# Editing a helical minibinder against a putative redox-active protein

The surface this binder covers is mostly helical, with aromatic and aliphatic side chains set among charged ones and a short stretch of loop alongside. It belongs to a putative redox-active protein (C_GCAxxG_C_C) from Thermodesulfobacteriota, and the sequence may represent just one domain.

Target sequence: MSREELEKKAFDYFYNGFCCSEALSKTIIDHYSEKPEGYPVNVASAFCGGVGRTHQDICGAFTGAVIAVGYLYGRTEQGKDLNKASSIVSEFRRQFLETFGSNNCAAILDKLGEQEKFIKCKQLTAKTTGILSDILDQTRSKQDE

Starting binder, 84 residues: SSPEERKLREDADAMLDEIEEMADDIIRKKKEGAPPKELKRDANFLKFMMDYTLKIVENNEELRREAEEKIKRYMERVEKALAQ

In silico complex, binder last:
């Protein structure tokens, strides 16, 4: 799937009832993982709405991306490599902050302004999915050689 | 109107308001000299939002007609701006 197709998929998940962290992580993991059926999307649920729907802490699109990278490249045993997941998230963080100015839900909501039905957050989640997909494609292109 | 119909109108209105804002943003970015690749990406996502809106209202003739009228106006403005 192209970046644009992944963005649309994340928007669709969010519109139809998933939240930002759930929609983004599921979209990315469904596309990039060899075992997407093993991802329990419910681990993203408590991050919704700026963590616990408080709207005060980390944006759910950001945390959804972090969760997805962890599922794709994280470790399940102590002592195994953390560098790949960390470097992908570090680059993602840099690009997210450049694009949106903050990763804090309250700060992002202030910049987005008024919205109905979380439409601006749905767009942000879709765009964030695209940012991460570009990074992942670049990472995989280098490895597959 | 029913609660389901009222909710559909609210959803459609929210989508259409955002579509107008997205269209205005594309026109502004064009005037500011944004890269053609960025403008194309924005226009493609705008088209997705328009198609999505028409899909969700497809079985409500009044909302569908209203959405079609607004989307036609917004798309014409964007196409004109992107042409020159």
């Amino acid at each position: 799937m192209s970046r644009e197709e992944l963005e649309k998929k994340a928007f669709d998940y969010f519109y139809n009832g998933f939240c930002c962290s759930e929609a983004l992580s599921k979209t990315i993991i469904d596309h990039y993982s060899e075992k997407p059926e093993g991802y329990p999307v419910n681990v993203a649920s408590a991050f919704c709405g700026g963590v616990g729907r408080t709207h005060q802490d980390i944006c759910g699109a950001f945390t959804g991306a972090v969760i997805a990278v962890g599922y794709l490249y994280g470790r399940t045993e102590q002592g195994k490599d953390l560098n790949k997941a960390s470097s992908i998230v570090s680059e993602f963080r840099r690009q997210f902050l450049e694009t949106f100015g903050s990763n804090n839900c309250a700060a992002i909501l202030d910049k987005l302004g008024e919205q109905e039905k979380f439409i601006k957050c749905k767009q942000l989640t879709a765009k964030t999915t695209g940012i991460l997909s570009d990074i992942l494609d670049q990472t995989r292109s280098k490895q597959d050689e | 109107s029913s609660p389901e119909e009222r909710k559909l109108r609210e959803d459609a209105d929210a989508m259409l308001d955002e579509i107008e804002e997205m269209a205005d943003d594309i026109i502004r970015k064009k005037k500011e000299g944004a890269p053609p690749k960025e403008l194309k990406r924005d226009a493609n996502f705008l088209k997705f939002m328009m198609d999505y809106t028409l899909k969700i209202v497809e079985n409500n003739e009044e909302l569908r007609r209203e959405a079609e009228e607004k989307i036609k106006r917004y798309m014409e403005r964007v196409e004109k701006a992107l042409a020159q």

Helix 1 of the binder offers acidic side chains to target K117 and K120 and rests against target I119. Helix 2 lays large side chains across target K8, F11 and Y15. All structures here are computed, so every effect on binding is a prediction rather than a measurement. Each candidate is made from the best design so far, called the baseline, and compared with it.

1. What happens with E18->K in helix 1 and F48->V in helix 2? The predicted loss is large, and the starting design remains the baseline. Binder E18 normally forms a salt bridge with target K120, while binder F48 lies against target K8 and F11. The candidate cannot be placed reliably, but lysine plausibly brings charge repulsion and valine covers less surface.

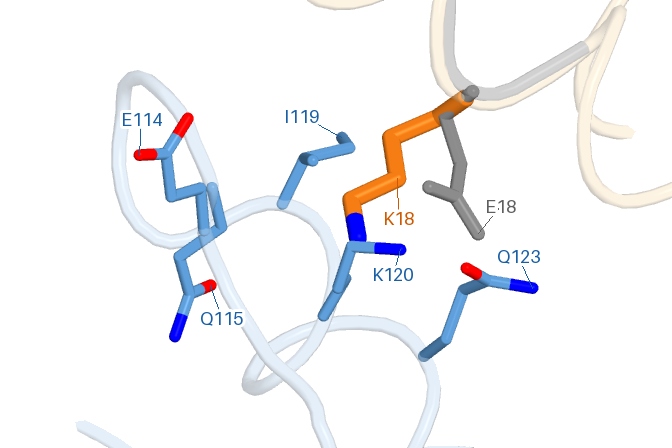
E18->K laid onto the baseline's pose, with the old side chain gray, the new one orange, and target E114, Q115, I119, K120 and Q123 blue. Only one of the repeated predictions is pictured each time, with dashes for its possible hydrogen bonds; the text counts only contacts that most of the models share.

2. How do Y52->F and I56->K, both in helix 2, fare? This candidate is predicted to bind worse. Phenylalanine still meets target F11 and Y15, but without the hydroxyl it loses tyrosine's hydrogen bonds to target D12 and N16. Lysine keeps isoleucine's contact with target Y15, while binder M15 shifts from target F11 and I119 to Y15. The missing hydrogen bonds are one likely cost.

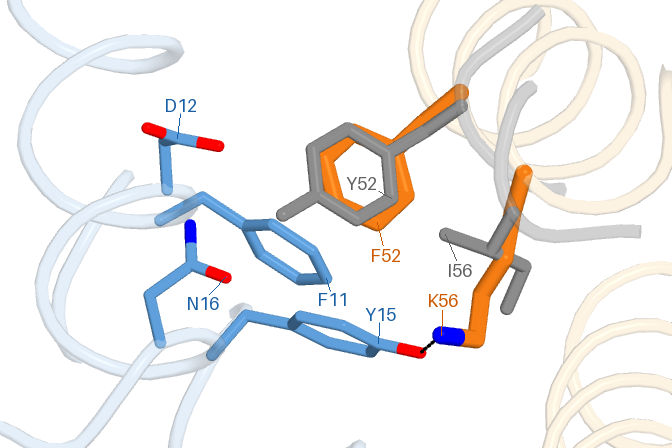
Y52->F and I56->K beside target F11, D12, Y15 and N16.

3. What about the helix 2 neighbours F48->D and M49->Y? The modelled interface deteriorates sharply, leaving no dependable pose. Both original side chains touch target F11, and the methionine also reaches target I119. A carboxylate probably suits this oily patch poorly, and a rigid tyrosine may not fit where methionine bends.

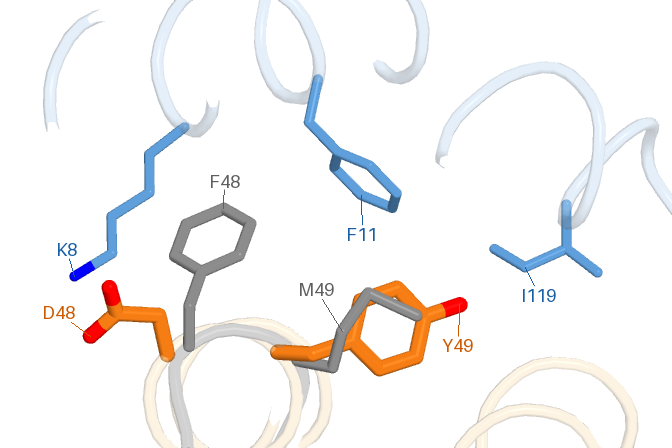
F48->D and M49->Y laid onto the baseline's pose, with target K8, F11 and I119.

4. Suppose we combine A14->I in helix 1 with F45->M in helix 2? The modelled interface improves, and both edits enter the baseline. Isoleucine keeps alanine's contacts with target E116 and K117 and extends to I119. Position 45 moves from target E7 and A126 to K127, while binder E18 stops packing against target Q123. Extra nonpolar burial is a reasonable explanation, though neither edit can be credited alone.

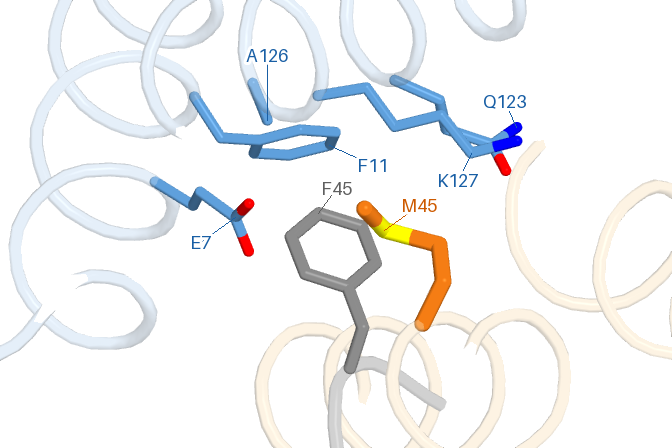
F45->M among target E7, F11, Q123, A126 and K127.

5. Where do D11->F in helix 1 and F48->L take this baseline? The predicted effect is negative. Binder D11 has a hydrogen bond to target Y15 and a salt bridge to target K117, which phenylalanine trades for packing against target Y15 and I119. Leucine retains target K8 and F11 and adds E7. Touching more residues need not mean fitting them better.

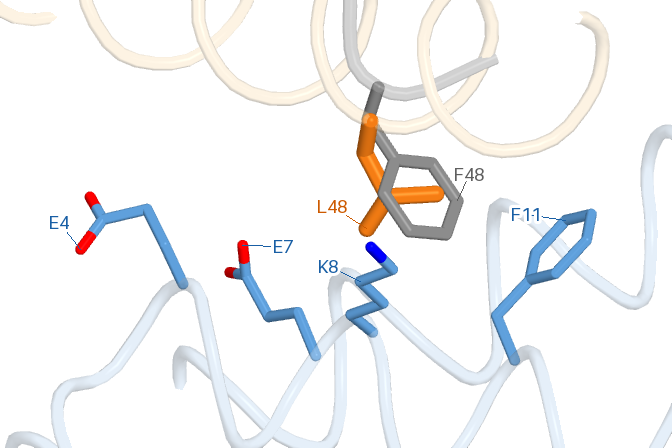
F48->L facing target E4, E7, K8 and F11.

6. What follows from I14->W with F48->I? The pair is predicted to diminish binding greatly. Despite its size, tryptophan loses the contact with target I119, while the new isoleucine at 48 meets target E7 as well as K8 and F11. Binder E10, D11 and M15 also lose interactions with target K117, Y15 and F11, respectively, suggesting that the bulky ring displaces helix 1.

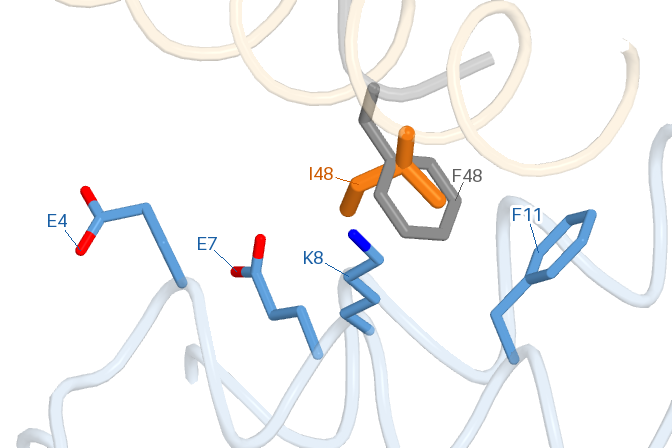
F48->I with target E4, E7, K8 and F11.

7. How does helix 1 respond to D11->I and M15->K? The result is a large predicted loss, with no trustworthy placement of the binder. Isoleucine cannot make aspartate's polar links to target Y15 and K117. Binder M15 ordinarily sits against target F11 and I119, where burying a lysine's charge would probably be costly.

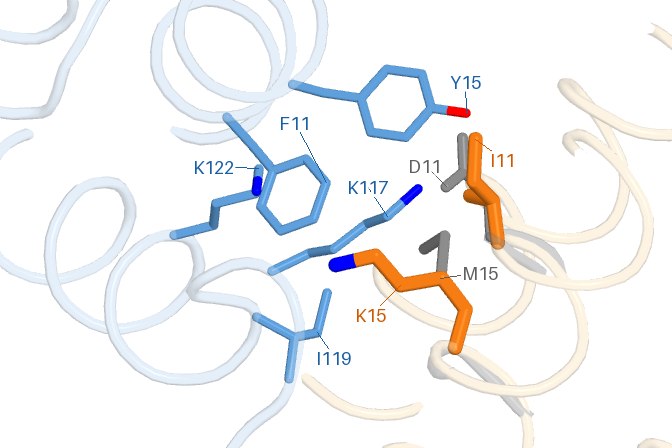
M15->K and D11->I laid onto the baseline's pose, with target F11, Y15, K117, I119 and K122.

8. What if two side chains shrink, through E10->D in helix 1 and F48->T? The modelled interface deteriorates. Glutamate forms a salt bridge with target K117, whereas the shorter aspartate only grazes it. Threonine keeps target K8 but gives up phenylalanine's contact with target F11. Reach seems to matter at both sites, even where the charge is unchanged.

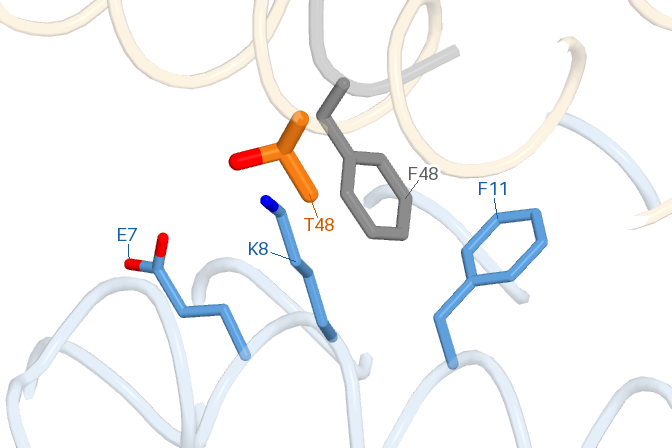
F48->T near target E7, K8 and F11.

9. And if F48->L is paired with D11->T? This candidate is predicted to bind far worse. Threonine removes the charge that pairs with target K117, and leucine replaces the ring against target F11, but the new arrangement is too uncertain to read. Candidate 5 has the same leucine and a smaller predicted loss, so the residue at binder position 11 appears to matter here.

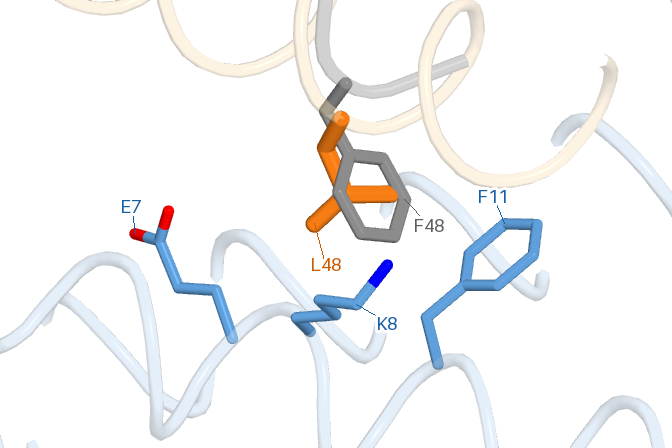
F48->L alongside target E7, K8 and F11.

10. What do two arginines, F48->R and Y52->R, do for helix 2? Their predicted effect is strongly negative, and no convincing pose emerges. Both original rings lie against target F11, and the tyrosine also hydrogen-bonds to target D12. The arginines presumably sacrifice that aromatic packing while bringing positive charge close to target K8.

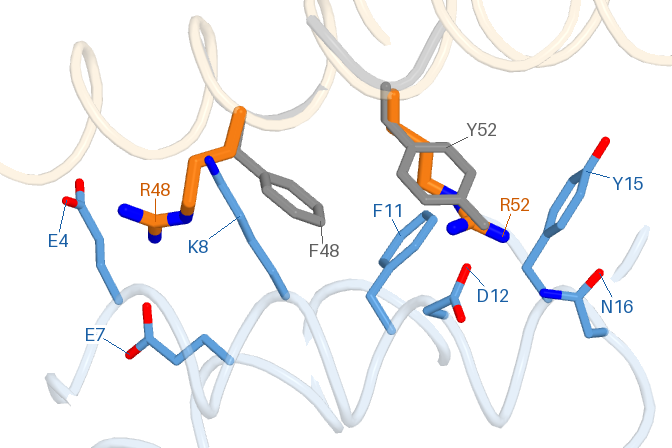
Y52->R and F48->R laid onto the baseline's pose, with target E4, E7, K8, F11, D12, Y15 and N16.

11. How do the chemically related replacements D11->N and Y52->W compare? They give a large predicted loss. Asparagine hydrogen-bonds to target Y15 and K117 but lacks aspartate's salt bridge. Tryptophan still covers target F11, D12 and Y15, without tyrosine's hydrogen bond to D12. Binder I56 also leaves target Y15, and binder E18 loses its bridge to target K120, so the larger ring may disturb the wider fit.

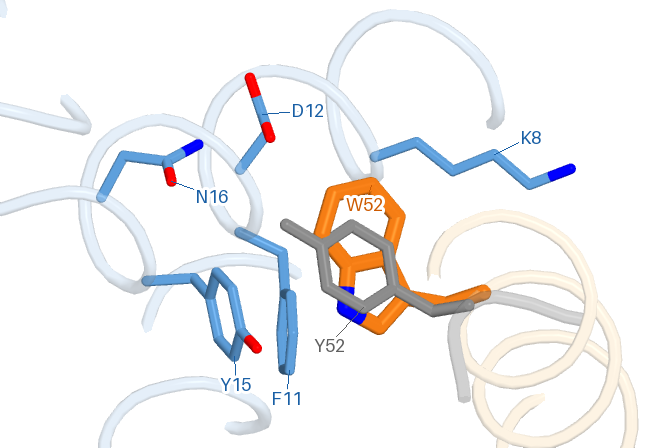
Y52->W against target K8, F11, D12, Y15 and N16.

12. What comes of I14->A together with E18->Q? The candidate is predicted to bind worse. Returning to alanine removes position 14's contact with target I119. Glutamine preserves glutamate's packing and its hydrogen bond to target Q123, but cannot form the salt bridge with target K120. Either subtraction could account for the result.

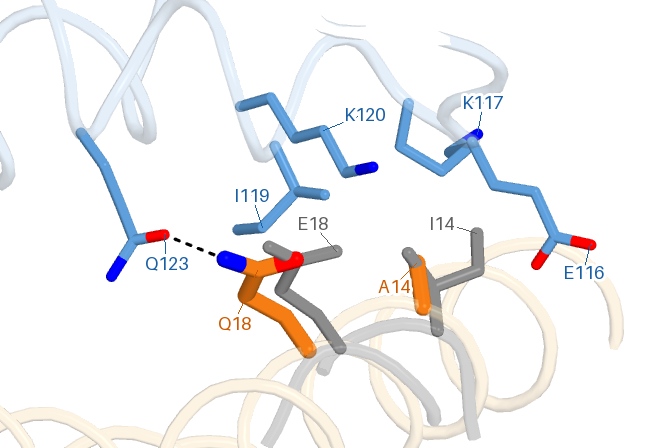
E18->Q and I14->A beside target E116, K117, I119, K120 and Q123.

13. What should we expect from D11->Y and I14->L? The modelled interface deteriorates severely. In the baseline, the aspartate engages target Y15 and K117, and the isoleucine meets target E116, K117 and I119. A large ring beside a differently branched side chain may crowd this region, but without a reliable pose the cause stays open.

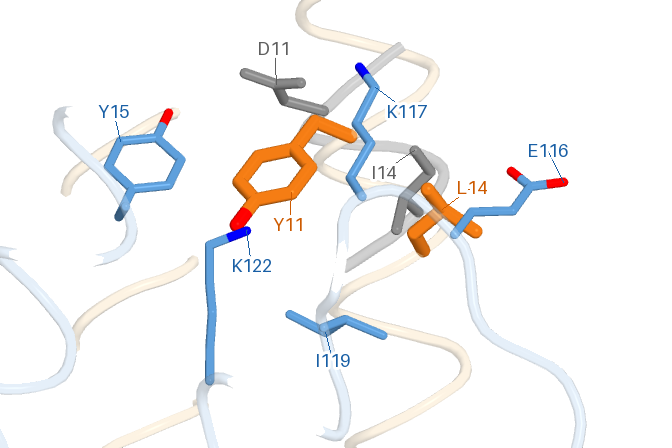
D11->Y and I14->L with target Y15, E116, K117, I119 and K122.

14. What happens when D11->G and E21->R replace two acids in helix 1? Predicted binding is about unchanged, and the baseline stays. Glycine hardly reaches target Y15 and has no bridge to K117, while arginine gives up glutamate's bridge to target K120 and finds no lasting partner. Binder E10 and E18 lose their salt bridges too. The contacts do not explain this tolerance, which cautions against calling any of these bridges essential.

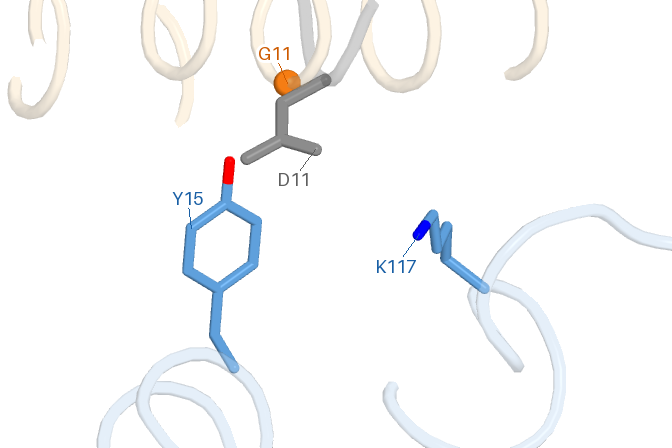
D11->G near target Y15 and K117.

15. How does the combination of M15->S and E18->R perform? It is predicted to diminish binding sharply, and the binder's position becomes uncertain. Serine is probably too small and polar to replace methionine against target F11 and I119. Arginine, like the lysine in candidate 1, puts a positive charge where glutamate pairs with target K120.

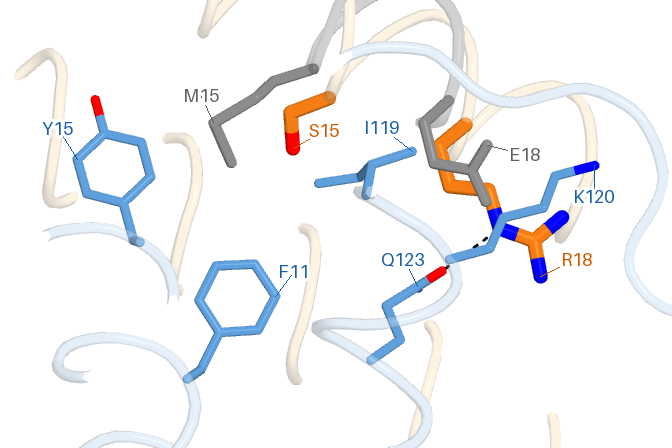
E18->R and M15->S laid onto the baseline's pose, with target F11, Y15, I119, K120 and Q123.

16. Suppose E18->Q comes with Y52->H? The predicted loss is large, and the new contacts cannot be assigned with confidence. Glutamine removes the charge facing target K120. Histidine, smaller and more polar than tyrosine, may neither cover target F11 and Y15 as well nor reach D12 for a hydrogen bond.

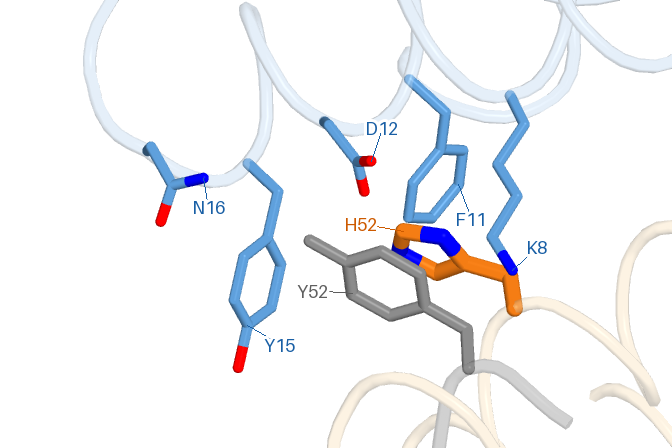
Y52->H among target K8, F11, D12, Y15 and N16.

17. What is the effect of E18->P with Y52->W? This candidate is predicted to bind far worse and has no well-defined pose. Proline cannot reproduce glutamate's polar links to target K120 and Q123, and it tends to break helical hydrogen bonding. Tryptophan lacks the hydroxyl that meets target D12, as in candidate 11, so both edits may contribute.

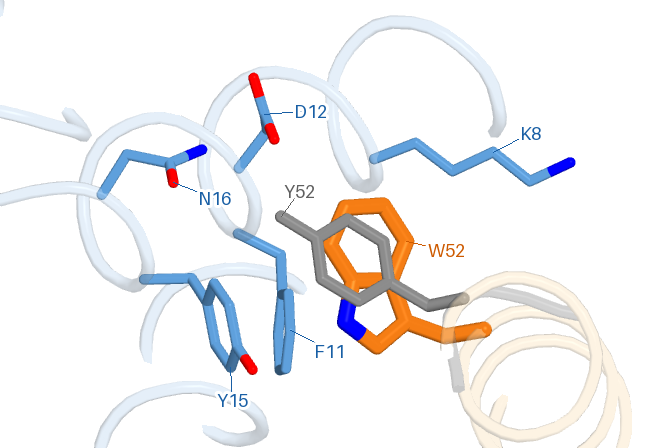
Y52->W beside target K8, F11, D12, Y15 and N16.

18. What about P3->A, early in helix 1, and K55->E in helix 2? They bring a predicted gain, and both join the baseline. Position 3 has no persistent target contact before or after. The lysine at 55 has none either, but glutamate there forms a salt bridge with target K8. That pairing is the visible explanation, although alanine could act indirectly through the helix.

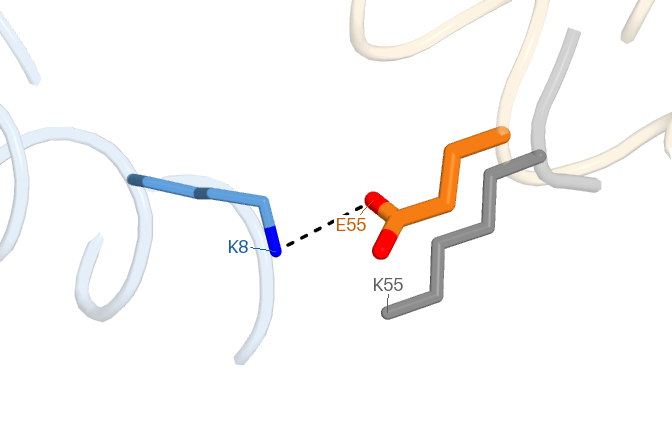
K55->E with target K8.

19. How do K7->E in helix 1 and F48->M work out? They are predicted to boost binding, and both are kept. The binder's lysine only brushes target Y15 and K117, whereas glutamate forms a salt bridge with K117. Methionine maintains phenylalanine's contacts with target K8 and F11, perhaps because it is long and flexible. Binder N44 gains a hydrogen bond to target E4, while binder M15 and E18 lose some packing. The edits' separate shares are unknown.

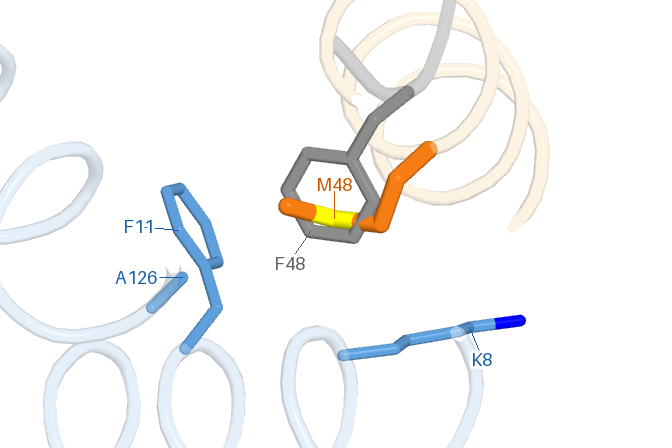
F48->M near target K8, F11 and A126.

Candidate 19 is the best design overall and is predicted to bind far better than the start. It carries P3->A, K7->E, A14->I, F45->M, F48->M and K55->E.

Final sequence: SSAEERELREDADIMLDEIEEMADDIIRKKKEGAPPKELKRDANMLKMMMDYTLEIVENNEELRREAEEKIKRYMERVEKALAQ

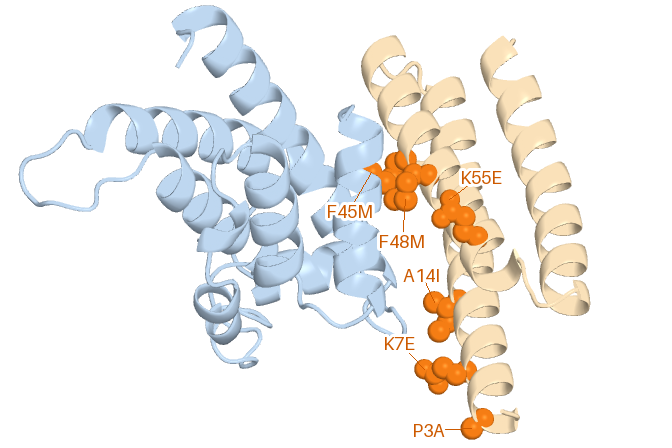
The whole final complex, with the target pale blue, the binder pale orange and the side chains that differ from the start as orange spheres.

So what does this target want from a binder? Since the edits all come in pairs, preferences at single positions are inferences. The predictions favor a nonpolar centre over target F11, Y15 and I119, supplied by binder I14, M15, M48, M49, Y52 and I56, with binder M45 reaching target A126 and K127. Tyrosine at 52 combines ring packing with a hydrogen bond to target D12, and every candidate replacing it shows a predicted loss. Isoleucine is favored at 14, and methionine or phenylalanine at 48.

Around that centre, the predictions favor acids facing the target's lysines: binder E7, E10 and D11 toward target K117, binder E18 and E21 toward target K120, and binder E55 toward target K8. These pairings are not all indispensable, since glycine at 11 with arginine at 21 is tolerated.

On the binder, the predictions argue against short, branched or charged residues at 48, polar replacements at 15, tryptophan or leucine at 14, bulky or beta-branched residues at 11, and positive charge or proline at 18. The designs expected to bind best keep a closely fitted nonpolar centre and add complementary charges at its edge.